The target was the DUF2750 domain-containing protein from Wohlfahrtiimonas: MDQLQILQPFSDWVSDVLVDIPDETVAYVFNIYEENDAYLVDITGTSTFDASCEDWTDDINWDSGNEMFIIPKENFEGDWEEIHDAIAEALEALMDAEGELADALCDSDAVAVGFIDGELEIIWQEE

The starting antibody Fv, numbered sequentially along its heavy (H:) and light (L:) chains, was: VH: QVKLVQSGAEVKKPGASVKVSCKASGYISDWDNMAWVRQAPGQGLEWIGEISLYNGNTNYAQKFQGRATMTADTSTSTVYMELSSLRSEDTAVYYCARDWGAGRPMDVWGQGTTVTVSS VL: DIQMTQSPSSLSASVGDRVTITCQASQDVRTYLNWYQQKPGKAPKLLIYYASFLQSGVPSRFSGSGSGTDYTFTISSLQPEDIATYYCQQGRGSRLTFGGGTKVEIK

Predicted complex (target, then binder):
Amino acid sequence: MDQLQILQPFSDWVSDVLVDIPDETVAYVFNIYEENDAYLVDITGTSTFDASCEDWTDDINWDSGNEMFIIPKENFEGDWEEIHDAIAEALEALMDAEGELADALCDSDAVAVGFIDGELEIIWQEE
Amino acid sequence: QVKLVQSGAEVKKPGASVKVSCKASGYISDWDNMAWVRQAPGQGLEWIGEISLYNGNTNYAQKFQGRATMTADTSTSTVYMELSSLRSEDTAVYYCARDWGAGRPMDVWGQGTTVTVSS
Amino acid sequence: DIQMTQSPSSLSASVGDRVTITCQASQDVRTYLNWYQQKPGKAPKLLIYYASFLQSGVPSRFSGSGSGTDYTFTISSLQPEDIATYYCQQGRGSRLTFGGGTKVEIK
């Protein structure tokens, strides 16, 4: 399964879970978890954003819940770096599209992606 | 490899209860769900419900609310489904299956447990 | 609950024929549509998930397509070992539901 194959199921998943967002939410983090047999993704929304640090990622006021996006390792060629890049590229393609989902994400201060215990990549930021 | 092994066949009288077990061998993620699906003779597949291995939350088909109870014992990697107030129309093969993630595909299935309800 | 209407309920075809099975959902199920094969006396086997993704180890003659409410499962060239009943299942609703099944036989 490569980035192009992931895009549609990933977009459908984001559309289903990115709901009931508090007005105070200003940024989003797509969190990647590594389990023995799979990679998992959820989303958190934060009430603050500060590009100079990662402390804002702790100011969670919304989350996507326990319905996670799952990529079984047996169905994906690559390691954690390729998964990170695949999710980042899918998210960028999603945000470049036309529609309510792209509008909602682009109406934030920032959108970031990263492994829960790794470095965060800000893939979109308000000018 | 994940493998699901179920308890043996059961013969019950109307009004009794049956408890079927499903033991996982191999790795099961905390994020997985264990679903139960039944199939009456000559009939299609019917979803009974599922239990989350993350938090133990259950979700039952409307038809089985109040009659089906699912529990999990994480120390033994075993899930149980109990069906009460049995009737002859509950005669079926009962399967456990792992489902996961968005879309909830059932990628691993137990071998099935035949439950026969007769007077 | 989301109802799944599967067609046809049975079919008979020759080896090498293209076989098409359809499922219609009572409401939009996105790409949350899965297909299963069940041979007599056996548990079902997952073939297709996310509407079009082939499960590991499944032959490439099997495919799925569709979105929204209308989904199609295809066997490009029917083989003798494909005698089975096929089921769709939606995974978008809080409660999962299966289609009624399609029994496939060889003429």
């Amino acid at each position: 399964m490569d980035q192009l194959q992931i895009l549609q199921p990933f977009s459908d998943w984001v559309s289903d879970v990115l709901v009931d967002i508090p007005d105070e939410t200003v940024a989003y983090v797509f969190n990647i978890y590594e389990e023995n047999d799979a990679y998992l993704v959820d989303i958190t929304g934060t009430s603050t954003f500060d590009a100079s640090c990662e402390d804002w990622t702790d100011d969670i006021n919304w989350d996507s819940g326990n319905e996670m996006f799952i990529i079984p390792k047996e169905n994906f060629e690559g390691d954690w770096e390729e998964i990170h890049d695949a999710i980042a590229e899918a998210l960028e393609a999603l945000m470049d599209a036309e529609g309510e989902l792209a509008d909602a994400l682009c109406d934030s201060d920032a959108v970031a992606v990263g492994f829960i215990d790794g470095e965060l990549e800000i893939i979109w930021q308000e000018e | 490899q994940v493998k699901l092994v179920q308890s043996g066949a059961e013969v019950k009288k109307p009004g009794a209860s049956v408890k079927v077990s499903c033991k996982a061998s191999g790795y099961i993620s905390d994020w997985d769900n264990m679903a139960w699906v039944r199939q009456a003779p000559g009939q299609g597949l019917e979803w009974i419900g599922e239990i989350s291995l993350y938090n133990g939350n259950t979700n039952y088909a409307q038809k089985f609310q109040g009659r089906a109870t699912m529990t999990a014992d994480t120390s033994t990697s075993t899930v149980y489904m109990e069906l009460s107030s049995l009737r002859s129309e509950d005669t079926a093969v009962y399967y456990c299956a792992r489902d996961w993630g968005a879309g909830r595909p059932m990628d691993v299935w137990g071998q099935g447990t035949t439950v026969t309800v007769s007077s | 609950d989301i109802q799944m209407t599967q067609s046809p309920s049975s079919l008979s075809a020759s080896v090498g024929d293209r076989v098409t099975i359809t499922c219609q959902a009572s409401q939009d199920v996105r790409t949350y549509l899965n297909w299963y094969q069940q041979k007599p006396g056996k548990a079902p086997k997952l073939l297709i998930y996310y509407a079009s993704f082939l499960q590991s180890g499944v032959p490439s003659r099997f495919s799925g397509s569709g979105s929204g409410t209308d989904y199609t499962f295809t066997i490009s060239s029917l083989q003798p070992e494909d005698i089975a009943t096929y089921y769709c299942q939606q995974g978008r609703g809080s409660r999962l539901t299966f289609g009624g099944g399609t029994k496939v036989e060889i003429k």

All structures and outcomes described here were predicted by a model, and none was measured.

Trial 1 put asparagine in place of L:Tyr32 in CDR-L1. The starting design had no reliable placement on the target, so the tyrosine had no assignable partners. The variant ranked worse. It could not be placed either, leaving no contacts to explain the result. The starting design remained the template, the best design so far and the basis for the next trial.

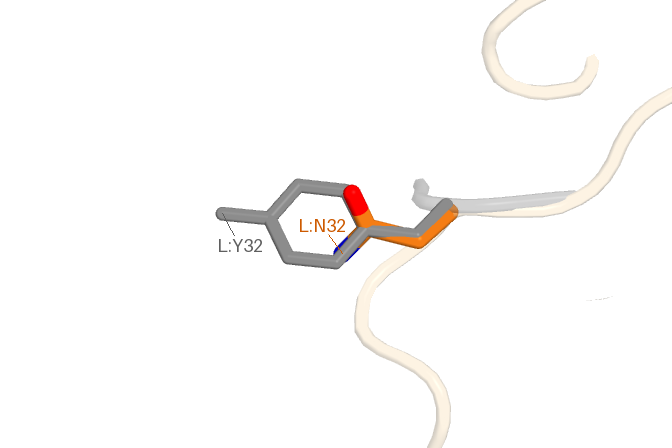
Asparagine in place of L:Tyr32, with the old binder laid onto the new pose, the old side chain gray and the new one orange; target residues, blue in close-ups, were too distant to draw. Throughout, dashed lines are the polar contacts of just the one model drawn; the discussion ignores those that don't recur across predictions.

Trial 2 combined glycine in place of H:Trp31, in CDR-H1, with leucine in place of L:Tyr32. Neither old residue had known contacts. The pair came out behind in the prediction and was dropped. Two aromatic side chains had gone, but with the pose still uncertain, neither loss could be singled out.

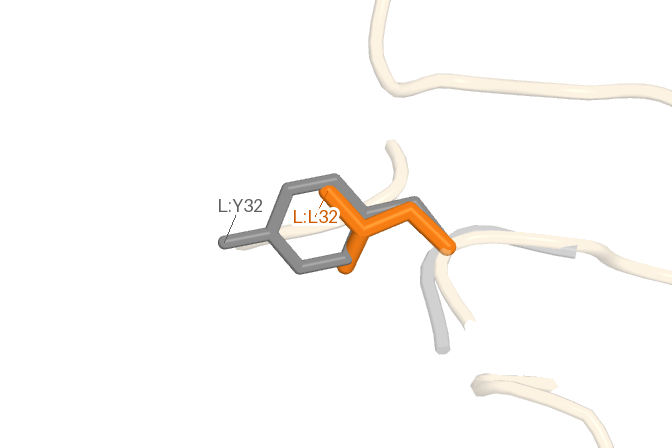
Leucine in place of L:Tyr32, with the old binder laid onto the new pose and no target residue near enough to draw.

Trial 3 tested tyrosine in place of H:Trp31, whose partners were still undefined. This ranked worse than the template. The smaller aromatic ring brought no dependable pose, and thus no structural explanation.

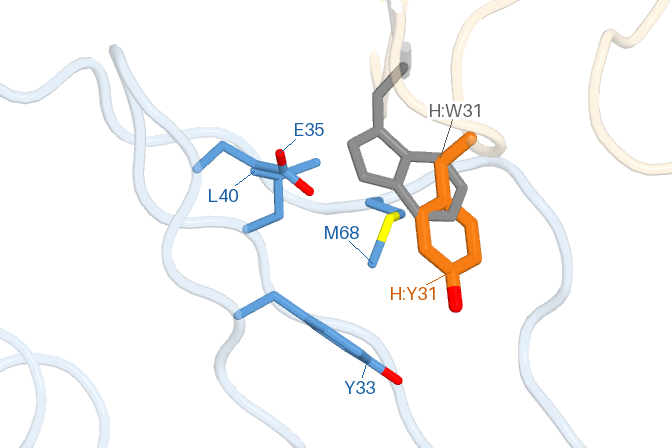
Tyrosine in place of H:Trp31, with target Tyr33, Glu35, Leu40 and Met68.

Trial 4 introduced lysine in place of H:Ala102 in CDR-H3 and tryptophan in place of L:Phe53 in CDR-L2, again at positions without established contacts. The variant came out ahead and became the template. It now had a well-defined pose. H:Lys102 lay against target Trp13 and Glu67, forming a salt bridge with the glutamate. L:Trp53 covered target Met1, Gln5, Ile6 and Pro9 and hydrogen-bonded to the Gln5 backbone. Tryptophan offers a broader face than phenylalanine and adds a ring NH donor, which plausibly suited this largely nonpolar patch. Either mutation, or both, could have produced the gain.

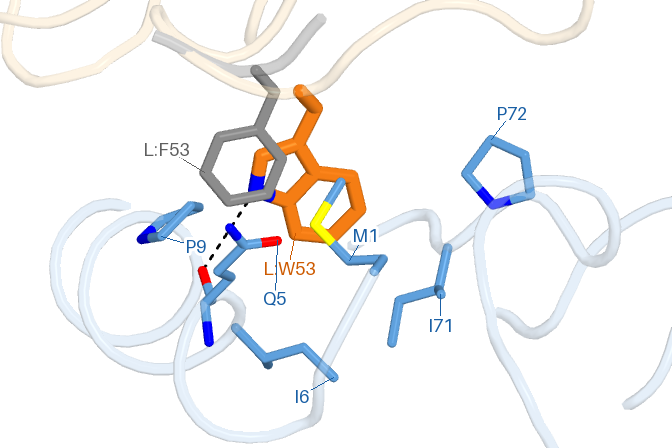
Tryptophan in place of L:Phe53, with target Met1, Gln5, Ile6, Pro9, Ile71 and Pro72.

Trial 5 put asparagine in place of L:Arg92, a CDR-L3 residue that formed a salt bridge with target Asp16. The design fell far behind the template. Its placement became uncertain, suggesting that a short, neutral amide could not stand in for a long, positive side chain beside this acidic stretch of helix.

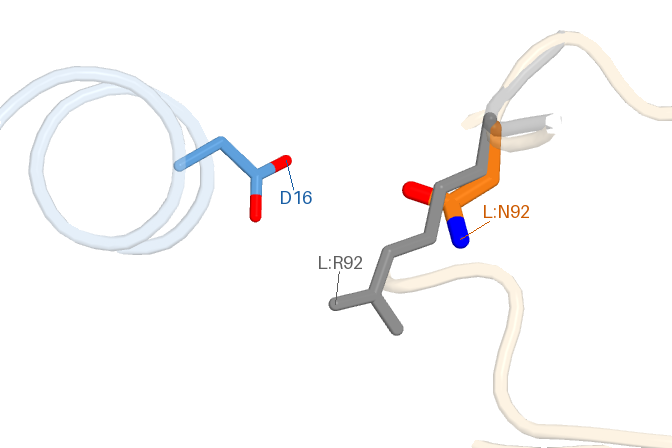
Asparagine in place of L:Arg92, laid onto the template's pose beside target Asp16.

Trial 6 made two CDR-L1 mutations, leucine in place of L:Arg30 and serine in place of L:Thr31. The arginine had touched target Asp12 and paired with Asp16. The threonine had rested against target Gln8 and hydrogen-bonded to Asp12 through both backbone and side chain. Together they ranked far worse, and the defined pose was lost. Leucine removed a charge, while serine kept the hydroxyl but gave up a methyl group that may have aided packing. Their effects were not separated.

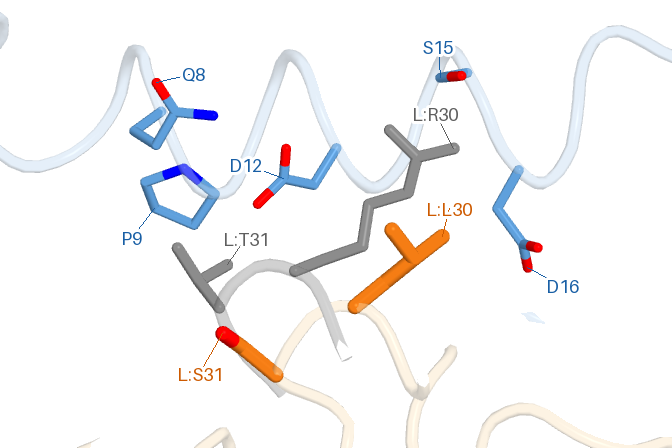
Leucine in place of L:Arg30 and serine in place of L:Thr31, with target Gln8, Pro9, Asp12, Ser15 and Asp16.

Trial 7 brought asparagine in place of H:Gly101, phenylalanine in place of L:Tyr49 and proline in place of L:Arg92. The CDR-H3 glycine had grazed target Met68 and Ile70, the framework tyrosine had touched and hydrogen-bonded to target Asn75, and the arginine had paired with target Asp16. The prediction put this variant far behind, with no trustworthy pose. The missing hydroxyl or a crowded loop may have contributed, though trial 5 had shown that replacing the arginine alone could be very costly.

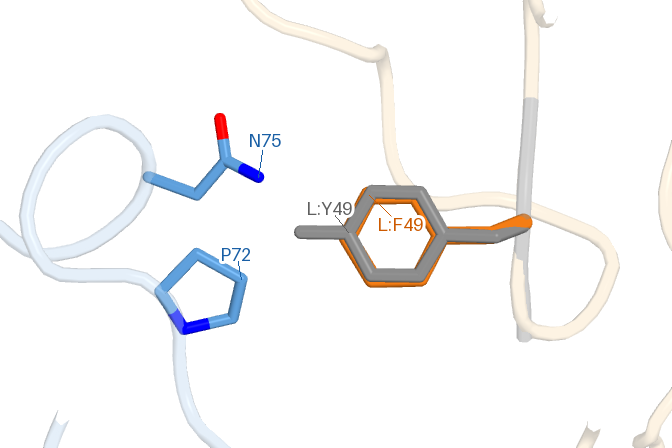
Phenylalanine in place of L:Tyr49, laid onto the template's pose near target Pro72 and Asn75.

Trial 8 paired arginine in place of H:Tyr27, in CDR-H1, with tryptophan in place of L:Tyr32. H:Tyr27 had hydrogen-bonded to target Glu35. L:Tyr32 had nestled against target Asp12 and Asp16, with hydrogen bonds to Asp16 and to the backbone of Asp12 and Trp13. The result ranked far worse and could no longer be placed reliably. A bulkier ring without a hydroxyl probably could not reproduce that polar network, although the heavy-chain mutation may have shared the blame.

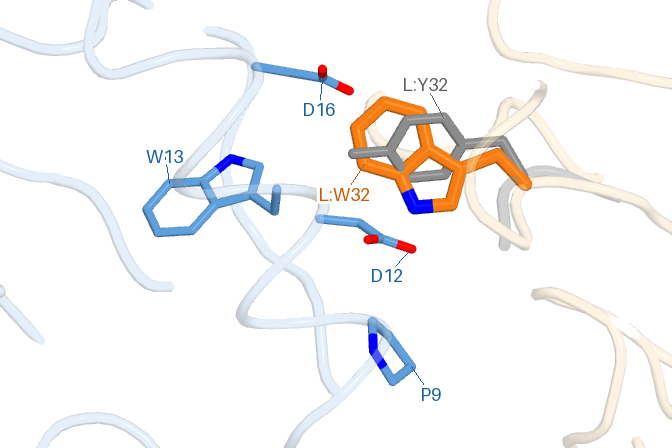
Tryptophan in place of L:Tyr32, laid onto the template's pose with target Pro9, Asp12, Trp13 and Asp16.

Trial 9 tested proline in place of L:Arg30, the neighbor of target Asp12 and salt-bridge partner of Asp16. It ranked better and was carried forward. Proline kept the Asp12 contact without the salt bridge, while H:Trp31 gained contact with target Glu35 and L:Thr31 with target Pro9. Its restricted backbone may have favored a useful loop shape. A positive charge was evidently dispensable here, so charge loss alone was an unlikely explanation for trial 6.

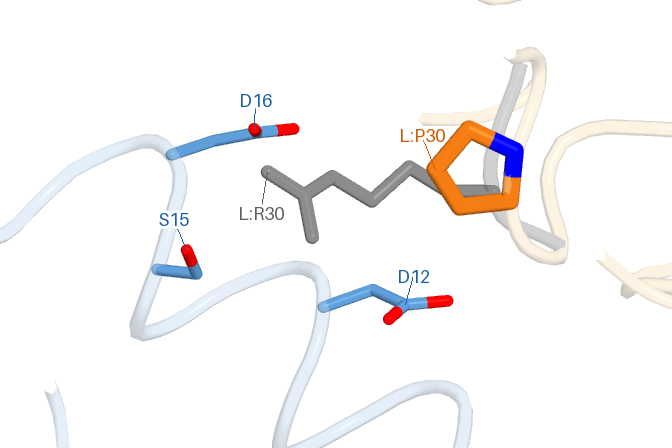
Proline in place of L:Arg30, with target Asp12, Ser15 and Asp16.

Trial 10 combined tyrosine in place of H:Trp31, phenylalanine in place of L:Trp53 and serine in place of L:Gly93 in CDR-L3. H:Trp31 had lain against target Glu35, Leu40 and Ile70, L:Trp53 had covered the target's N-terminal patch, and the glycine had no regular partner. This set came out far behind, and the pose became uncertain. Undoing one of the trial 4 mutations was a plausible cause, since phenylalanine offered less surface and could not hydrogen-bond to the backbone of target Gln5.

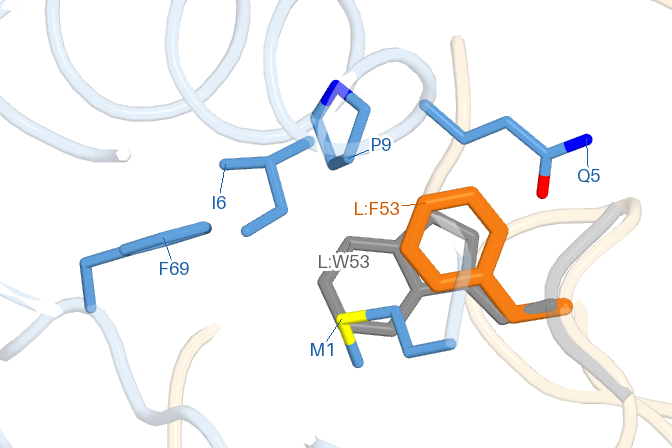
Phenylalanine in place of L:Trp53, with target Met1, Gln5, Ile6, Pro9 and Phe69.

Trial 11 put leucine in place of H:Trp100 in CDR-H3 and threonine in place of L:Ala51 in CDR-L2. The tryptophan had rested on target Ile70 and Pro72, whereas the alanine had no persistent contact. The variant ranked worse. Leucine only brushed Ile70, threonine found no steady partner, and H:Trp31 shifted from target Ile70 to Met68. Leucine was probably too small to cover this hydrophobic strand surface.

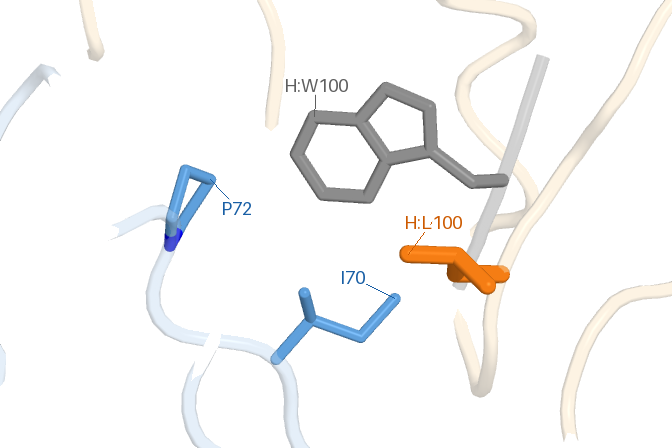
Leucine in place of H:Trp100, with target Ile70 and Pro72.

Trial 12 used tyrosine in place of H:Trp31, asparagine in place of L:Ser52 in CDR-L2 and serine in place of L:Gly93. Of the old residues, only the tryptophan had consistently met the target, at Glu35, Leu40 and Ile70. The design came out ahead, and all three mutations entered the template. H:Tyr31 lay against target Leu40 and Met68, and H:Ser29 gained a hydrogen bond to target Glu35. Neither new light-chain residue made lasting contact.

Tyrosine alone had ranked worse in trial 3, so any benefit from it presumably depended on the surrounding sequence. Two of these mutations also appeared in trial 10, which strengthened the suspicion that losing L:Trp53 had caused that setback.

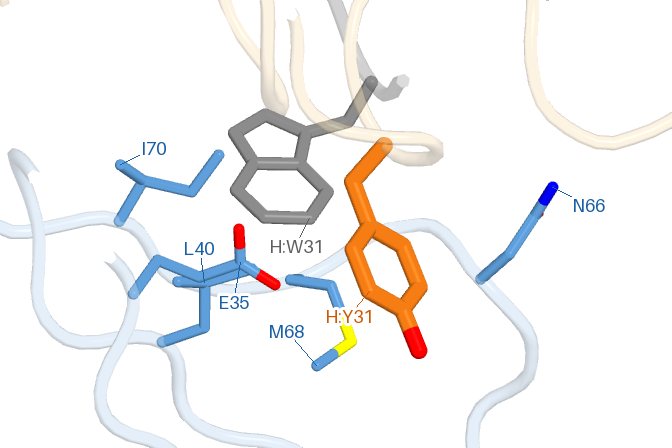
Tyrosine in place of H:Trp31, with target Glu35, Leu40, Asn66, Met68 and Ile70.

Trial 13 introduced alanine in place of H:Asp99, a CDR-H3 residue without a steady partner, and lysine in place of L:Pro30, which touched target Asp12. The pair ranked better and was kept. Lysine retained that contact and added a hydrogen bond to target Ser15 and a salt bridge to Asp16. Alanine made no lasting contact, and packing was lost between H:Lys102 and target Glu67 and between L:Tyr49 and target Asn75. Both mutations made the binder more positive, which may have suited the acidic site, but neither was tested alone.

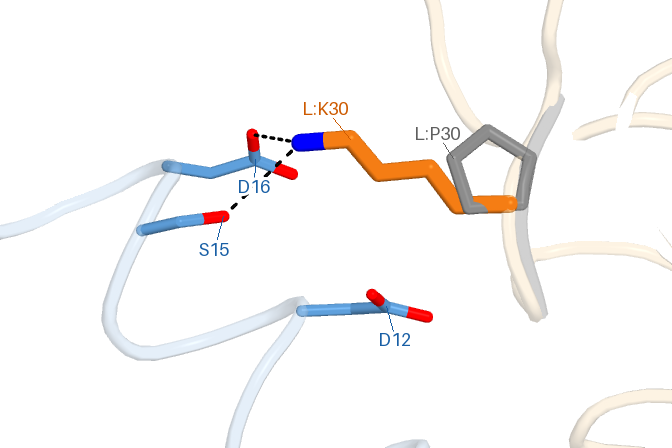
Lysine in place of L:Pro30, with target Asp12, Ser15 and Asp16.

Trial 14 combined aspartate in place of H:Asn57, in CDR-H2, with leucine in place of H:Trp100. The asparagine had no stable contact, and the tryptophan still covered target Ile70 and Pro72. The variant landed far behind in the prediction. Leucine again scarcely reached Ile70, and aspartate found no partner. H:Lys102 gained contacts with target Trp13, Glu67 and the Met68 backbone, but L:Thr31 lost target Gln8 and L:Tyr50 lost target Pro9. A second setback with this leucine suggested that the large ring mattered, although the added negative charge may also have hurt.

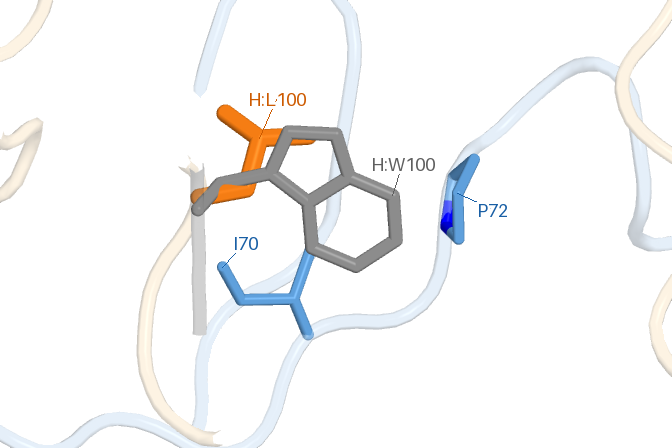
Leucine in place of H:Trp100, beside target Ile70 and Pro72.

Trial 15 put phenylalanine in place of both H:Asp32 and H:Asn33 in CDR-H1, and tyrosine in place of H:Ser52 in CDR-H2. The first two had no regular partners, and the serine lightly touched target Asn66. The combination ranked far worse. H:Phe32 met target Asp37 and Ala38, H:Phe33 skimmed target Glu67, and H:Tyr52 lay against Asn66 and hydrogen-bonded to its backbone. Meanwhile, H:Tyr54 lost its contact with Asn66, and L:Ser56 its hydrogen bond to target Glu74. The added bulk may have disturbed the fit across both chains.

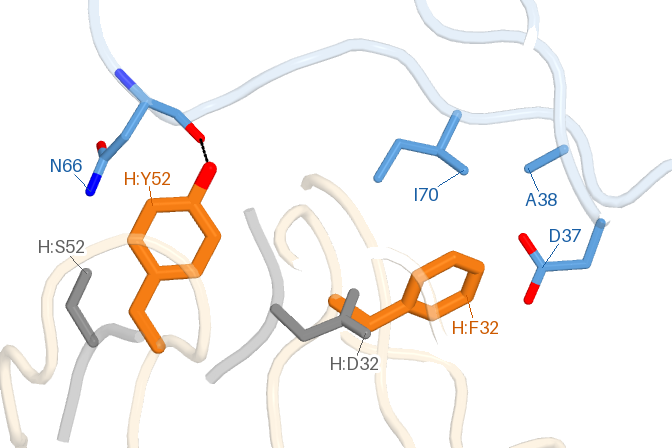
Tyrosine in place of H:Ser52 and phenylalanine in place of H:Asp32, with target Asp37, Ala38, Asn66 and Ile70.

The template from trial 13 was the best design overall, ranking far better than the start and having a confidently predicted interface. It had acquired H:Tyr31, H:Ala99, H:Lys102, L:Lys30, L:Asn52, L:Trp53 and L:Ser93: VH: QVKLVQSGAEVKKPGASVKVSCKASGYISDYDNMAWVRQAPGQGLEWIGEISLYNGNTNYAQKFQGRATMTADTSTSTVYMELSSLRSEDTAVYYCARAWGKGRPMDVWGQGTTVTVSS VL: DIQMTQSPSSLSASVGDRVTITCQASQDVKTYLNWYQQKPGKAPKLLIYYANWLQSGVPSRFSGSGSGTDYTFTISSLQPEDIATYYCQQGRSSRLTFGGGTKVEIK

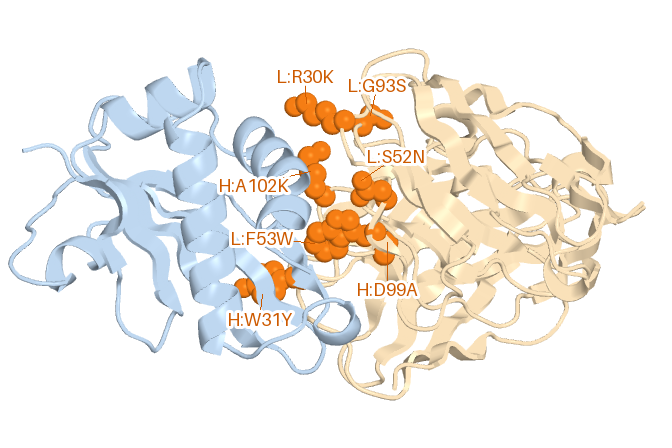
The final complex, with the target pale blue, the binder pale orange and side chains that differ from the start as orange spheres.

The predictions favored broad aromatic side chains over the target's nonpolar patches: L:Trp53 at Met1, Ile6 and Pro9, and H:Trp100 at Ile70 and Pro72. L:Tyr50 also covered target Pro9 and Phe69, and H:Tyr31 met target Leu40, Asn66 and Met68. Around target Asp12 and Asp16, they favored hydrogen-bonding groups at L:Thr31 and L:Tyr32, with positive side chains at L:Lys30 and H:Lys102, though proline also served in the place of L:Lys30. Further polar links joined H:Arg104 to target Glu67, H:Ser29 to Glu35, L:Ser56 to Glu74 and L:Tyr49 to Asn75.

They also favored keeping L:Arg92, although its salt bridge was absent from the final interface. The changes to avoid, judging mostly from combined mutations, were shrinking L:Trp53 or H:Trp100, replacing L:Thr31 or L:Tyr32, and crowding the heavy-chain loops with additional rings.